User: The target is a bacterial polymerase beta nucleotidyltransferase domain-containing protein.

Target sequence: MEQLKNIAKKYGITLIYLFGSQAKNGVAYLYDRSYRVKKRSDLDIGVVFKNFPINAKEKIKIYEELYTDLALLFDPFEIDLIFLQEINPLLQLEAIKGFAIYVEDEIFQEDYEELVMKKAEDLRFKKREFDKEVLEARKDGYFEIEL

Starting antibody Fv: VH: QVQLTESGPGLVAPSQSLSITCTVSGFSRTLREVHWVRQPPGKGLEWLVVIFNGDFTLYNSALKSRLSISKDNSKSQVFLKMNSLQTDDTAMYYCARNRYRVYWGQGTTLTVSS VL: DIELTQSPATLSVTPGDSVSLSCRASQSVSSSLHWYQQKSHESPRLLIKYSDELDSGIPSRFSGSGSGTDFTLSINSVETEDFGMYFCQQLETAPLTFGGGTKLEIK

Predicted complex (target, then binder):
Amino acid sequence: MEQLKNIAKKYGITLIYLFGSQAKNGVAYLYDRSYRVKKRSDLDIGVVFKNFPINAKEKIKIYEELYTDLALLFDPFEIDLIFLQEINPLLQLEAIKGFAIYVEDEIFQEDYEELVMKKAEDLRFKKREFDKEVLEARKDGYFEIEL
Amino acid sequence: QVQLTESGPGLVAPSQSLSITCTVSGFSRTLREVHWVRQPPGKGLEWLVVIFNGDFTLYNSALKSRLSISKDNSKSQVFLKMNSLQTDDTAMYYCARNRYRVYWGQGTTLTVSS
Amino acid sequence: DIELTQSPATLSVTPGDSVSLSCRASQSVSSSLHWYQQKSHESPRLLIKYSDELDSGIPSRFSGSGSGTDFTLSINSVETEDFGMYFCQQLETAPLTFGGGTKLEIK
């Protein structure tokens, strides 16, 4: 618990989430270092910064150093570190459905999660409208492979 | 502001089962981790269990065989169930959020007496 | 399980005195230790988190120190509202155990 707080402070992180198929095992391991871990897939770790690093060189340096600190904390897990502020809202939605293992400010957490849910709903609506256009194109003999 | 409120039966006989409810308010739509802690009269605090998102739970191993915990996210409620009650289960029962921001409910008294 | 031993069990003081309360862990808990105040018929109130971080709204006369196995809560110039029970809790390893408490009472 303290190590996680110290890492968060070192990098100016306000929220840390565990998500994906290994998330429960990651939480159990934080509460008990003797917990036996089955290695099946990476432990997904999402972070939110107070001030997102815009500079590409700085971001790479922060990623490498943060990855090393988190990999040591969660050894023997294989980790997948994700800067949540730079990915699409649907993947951010998966992170907030997981476990918030570090929260600096609960009011900020609530505001962040509400915004992610709103953005994810908007993105799903736009995706459904796009998929309707693709289906109409398929009926007209135009076919396109899209996300 | 987050508020937690416990409710329970108050008085039960030995060997019966208990269900205590924690109602959480002040959160938008997601329950965060909720802990249960008890305090026998005039004694210290004993941590019982935590429930996370998706009904993931970690129990105090000493009590694991008698405890279960569940939640209803739509009602913002967490339920603690305890079987085979004995007189030494008499205590104030608290629900709490316990990590980087700590909130305690007011507690609900359980008396186990014949 | 990690045992937390608090001492003294009771501390009798006059308002204005400065006091220190001890919490000792049976094994290292790093700095993952919280301090609580509990007044009669009330739920616990967080004072200090992670050994030395004063919680929001807690008077600055409270302070915490220590790491590993030996922790101290200090109260400079005790006020009448400070009388009650004080508990430590470790958050390093489940079960997240509490100490037995120290009663701070008026002399």

Where do they meet?

Reply: On a largely helical surface, including a hydrophobic patch at target V27, Y31 and F99 and charged residues such as E2, K5 and E106. Antibody residues are marked HC or LC, unmarked ones are the target's, and numbering is sequential along each chain. Every structure and binding outcome here is computed, not measured.

User: LC A94 in CDR-L3 rests against Y31, and their backbones hydrogen-bond. Tighter or looser binding after LC A94Y?

Reply: Far looser, by prediction. No reliable pose emerges, so there are no new contacts to interpret. Tyrosine may be too bulky for this close approach.

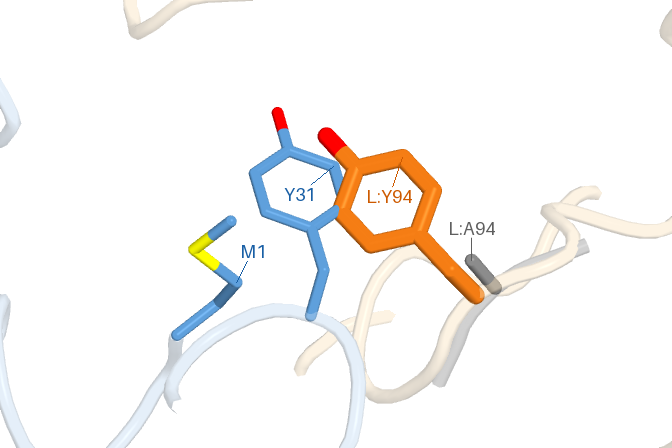
LC A94Y overlaid on the earlier pose near M1 and Y31, with the old side chain gray, the new orange and target residues blue. Dashes in these pictures mark polar contacts in a single prediction; the discussion ignores those that don't recur across predictions.

User: HC R99 bonds to the I101 backbone, LC S30 bonds to E2, and LC A94 and LC L96 touch Y31. Would HC R99L with LC S30G/A94V/L96F likely compromise the hold?

Reply: Unlikely; the predicted hold tightens, making this design the incumbent. HC L99, LC V94 and LC F96 all meet Y31, and the valine keeps the backbone bond while reaching D32. LC G30 only grazes E2, while HC N98 and HC Y100 gain hydrogen bonds. Hydrophobic enclosure of Y31 may help, but no substitution can be credited alone.

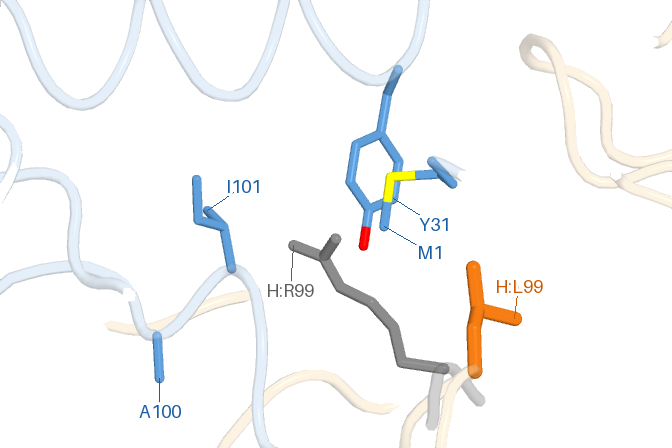
HC R99L with M1, Y31, A100 and I101.

User: HC Y103 in CDR-H3 now just brushes E106. What does HC Y103L do to the strength of the complex?

Reply: Weakens it, in the model. Leucine finds no lasting contact, HC L99 loses Y31, and HC Y100 loses its I101 bond and Y102 packing. The tyrosine may support the loop's shape.

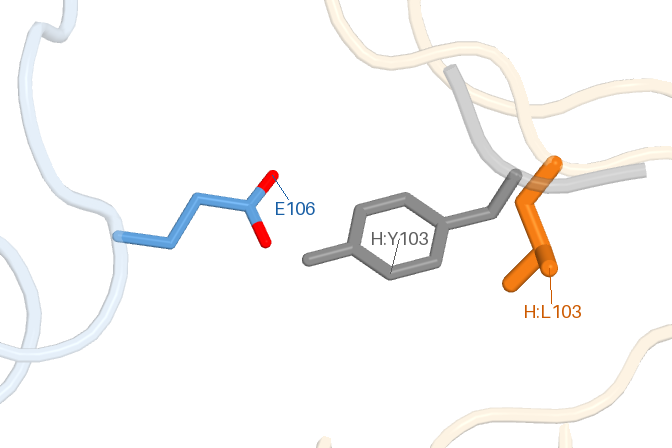
HC Y103L with E106.

User: HC L99, in the same loop, lies against Y31. Tighter or looser after HC L99S?

Reply: Looser, as computed. Serine makes no stable contact, and the bond from HC N98 to E106 disappears. It is probably too small and polar to replace leucine against the ring.

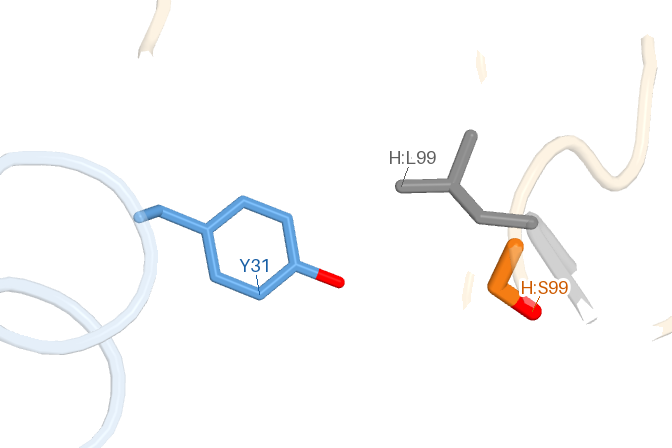
HC L99S with Y31.

User: HC E33 in CDR-H1 hydrogen-bonds to Y31. Would HC E33D compromise the hold?

Reply: Yes, severely by prediction, leaving no dependable pose. Aspartate keeps the charge but is one carbon shorter, which suggests that reach matters here.

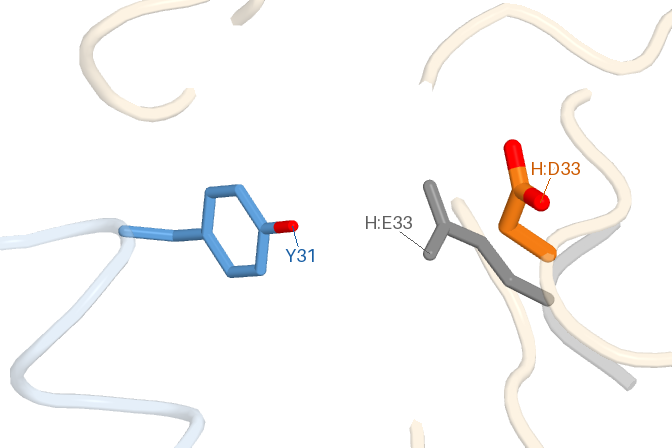
HC E33D with Y31.

User: LC S31 in CDR-L1 bonds to E2 through both backbone and side chain. What does LC S31K do to the complex?

Reply: It is predicted to strengthen it, and is carried forward. Lysine keeps the backbone bond and packing but loses the side-chain bond. Its positive charge may suit the acidic E2, although no salt bridge appears.

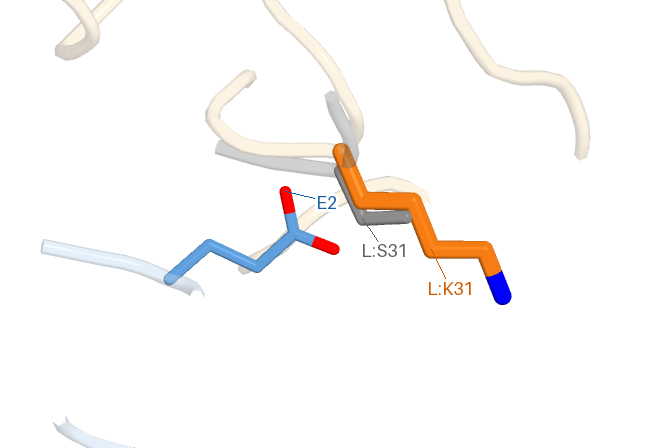
LC S31K with E2.

User: HC G54 in CDR-H2 has no consistent target contact. Tighter or looser after HC G54Q?

Reply: Tighter in the model, so this design becomes the incumbent. Glutamine bonds to the K97 and G98 backbones and lies against G98 and F99. Elsewhere, E110 gains packing from HC S28 and a salt bridge from HC R32. The amide apparently spans a gap that glycine leaves empty.

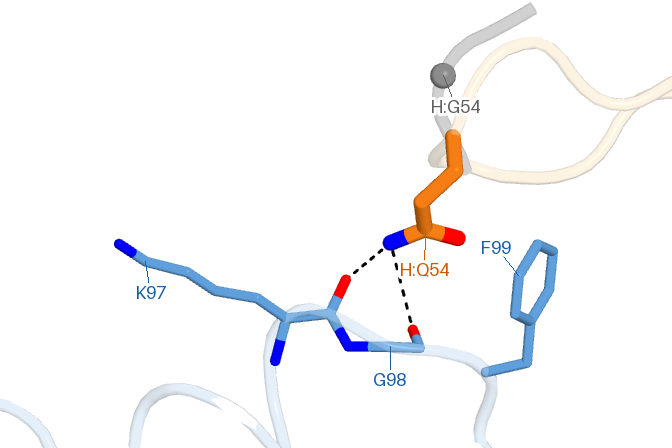
HC G54Q with K97, G98 and F99.

User: LC T93 in CDR-L3 touches R33 and bonds to its backbone. Would LC T93P compromise the hold?

Reply: Yes, the expected loss is large. Proline gives up R33 and only skims Y31, while HC Y103 loses its contacts with E106. It cannot donate a hydrogen bond, and its rigidity may distort the loop.

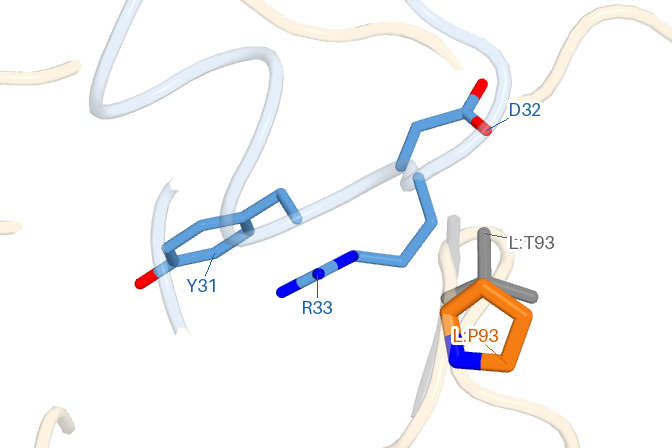
LC T93P with Y31, D32 and R33.

User: LC K31 holds E2 by packing and a backbone bond. What does LC K31T do to the complex's strength?

Reply: Weakens it greatly, by prediction. Threonine keeps both contacts and adds a hydrogen bond to E2, but HC S28 loses E110 and HC E33 loses its Y31 packing. Charge may matter more than a hydroxyl here, though the local contacts don't explain so large a drop.

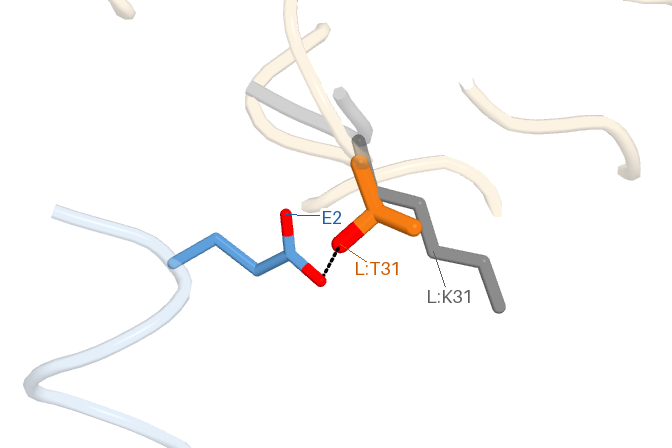
LC K31T with E2.

User: HC S28 bonds to E110, HC F52 covers V27, Y31 and F99, HC Y100 grazes V103, and LC T93 bonds to the R33 backbone. Tighter or looser after HC S28L/F52W/Y100N with LC T93I?

Reply: Much looser, as modelled. All four new residues touch the target, and HC N100 bonds to the E104 backbone. However, those E110 and R33 bonds vanish, as does the one from HC E33 to Y31. Packing may not repay the lost polar contacts, but the individual effects can't be separated.

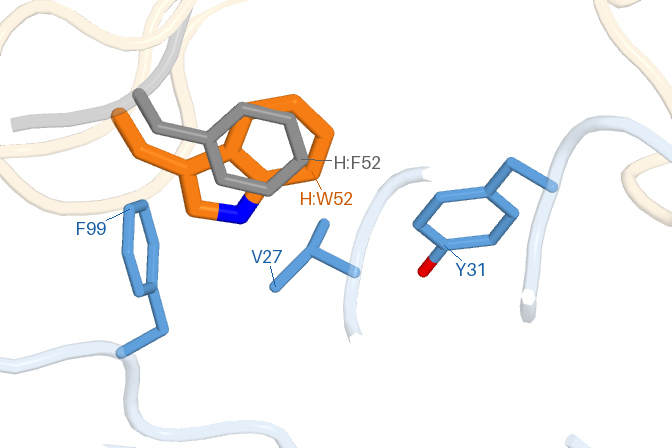
HC F52W with V27, Y31 and F99.

User: LC S28 bonds to R33 through its own backbone, LC E92 salt-bridges R33, LC V94 meets Y31 and D32, and HC Y100 brushes V103. Would HC Y100M with LC S28R/E92D/V94F compromise the hold?

Reply: Yes, the predicted hold is far weaker. HC M100 touches Y102 and LC F94 keeps valine's contacts, so a ring can fit there. LC R28 and LC D92 both disengage. A shorter acid and an added positive charge plausibly suit R33 poorly, though neither is tested alone.

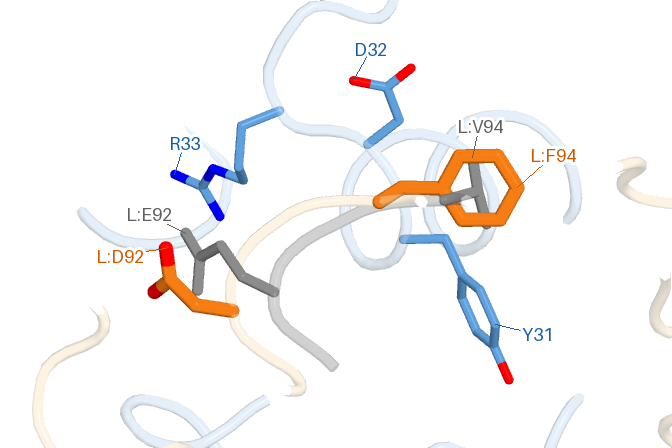
LC E92D/V94F with Y31, D32 and R33.

User: HC F52 and HC F56 cover the hydrophobic patch, the latter also reaching K24 and A28, while HC L58 and LC F96 touch Y31. What does HC F52G/F56L/L58I with LC F96W do to the complex?

Reply: Weakens it sharply in the prediction, with no credible pose. Removing two CDR-H2 rings may uncover the patch, but the other substitutions could contribute.

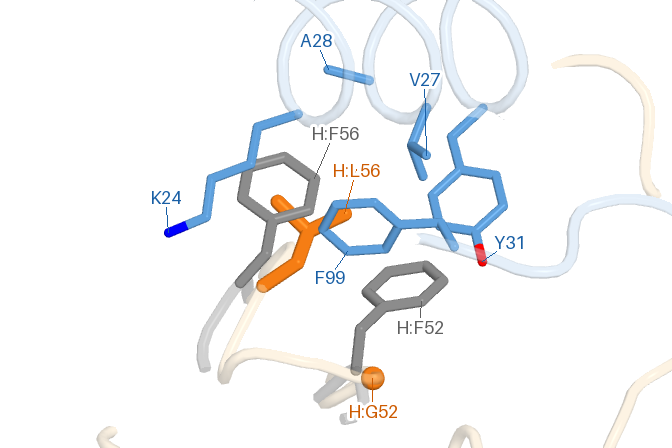
HC F52G/F56L with K24, V27, A28, Y31 and F99.

User: The incumbent still has HC F56 on that patch, HC Y100 near V103, LC S28 on R33 and LC F96 on Y31. Tighter or looser after HC F56W/Y100W with LC S28Y/F96N?

Reply: Far looser, as computed, and the antibody cannot be placed reliably. Larger rings may crowd the interface, and asparagine may be a poor partner for Y31, but the cause is unresolved.

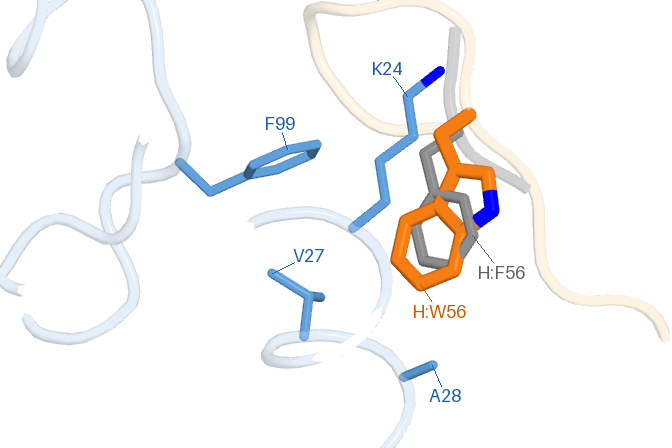
HC F56W with K24, V27, A28 and F99.

User: LC L91 in CDR-L3 hardly reaches M1. Would LC L91N compromise the hold?

Reply: Yes, heavily, according to the model. Asparagine makes no persistent contact, and HC R32 loses its Q109 packing and E110 salt bridge. Leucine may support the antibody's own loops, since its direct contact explains little.

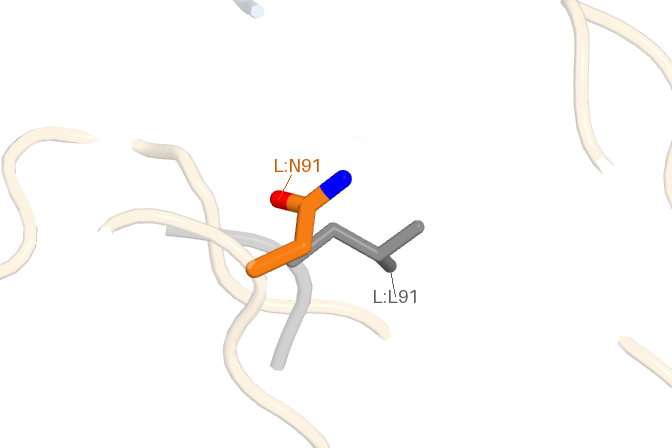
LC L91N, with no target residue close enough to draw.

User: Which design is best overall?

Reply: The one carrying HC G54Q/R99L and LC S30G/S31K/A94V/L96F. Its predicted binding is far better than the starting design's, with moderate confidence in the interface.

Final sequence: VH: QVQLTESGPGLVAPSQSLSITCTVSGFSRTLREVHWVRQPPGKGLEWLVVIFNQDFTLYNSALKSRLSISKDNSKSQVFLKMNSLQTDDTAMYYCARNLYRVYWGQGTTLTVSS VL: DIELTQSPATLSVTPGDSVSLSCRASQSVGKSLHWYQQKSHESPRLLIKYSDELDSGIPSRFSGSGSGTDFTLSINSVETEDFGMYFCQQLETVPFTFGGGTKLEIK

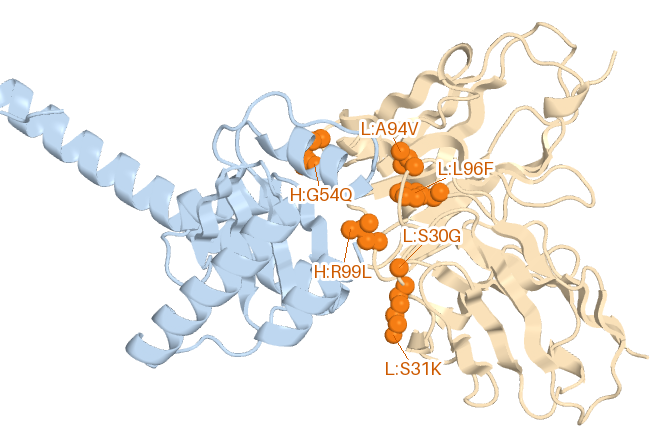
The final complex, with the target pale blue, the binder pale orange and substituted side chains as orange spheres.

User: What does this target want from a binder?

Reply: The predictions favor hydrophobic side chains around Y31, including LC V94 and LC F96, with the full reach of HC E33 for hydrogen bonding. Aromatic HC F52 and HC F56 cover V27 and F99, while the HC Q54 amide reaches nearby backbone.

Around that core, they favor complementary charge: LC K31 near E2, LC E53 at K5 and K9, LC E92 at R33, HC R32 at E110 and E113, and HC R97 at E106. HC S28 and LC T93 add hydroxyl bonds.

They disfavor shortening HC E33, tyrosine at LC 94, proline at LC 93, threonine at LC 31 and serine at HC 99. They also favor keeping HC Y103 and LC L91, since even a faintly contacting residue can be costly to replace.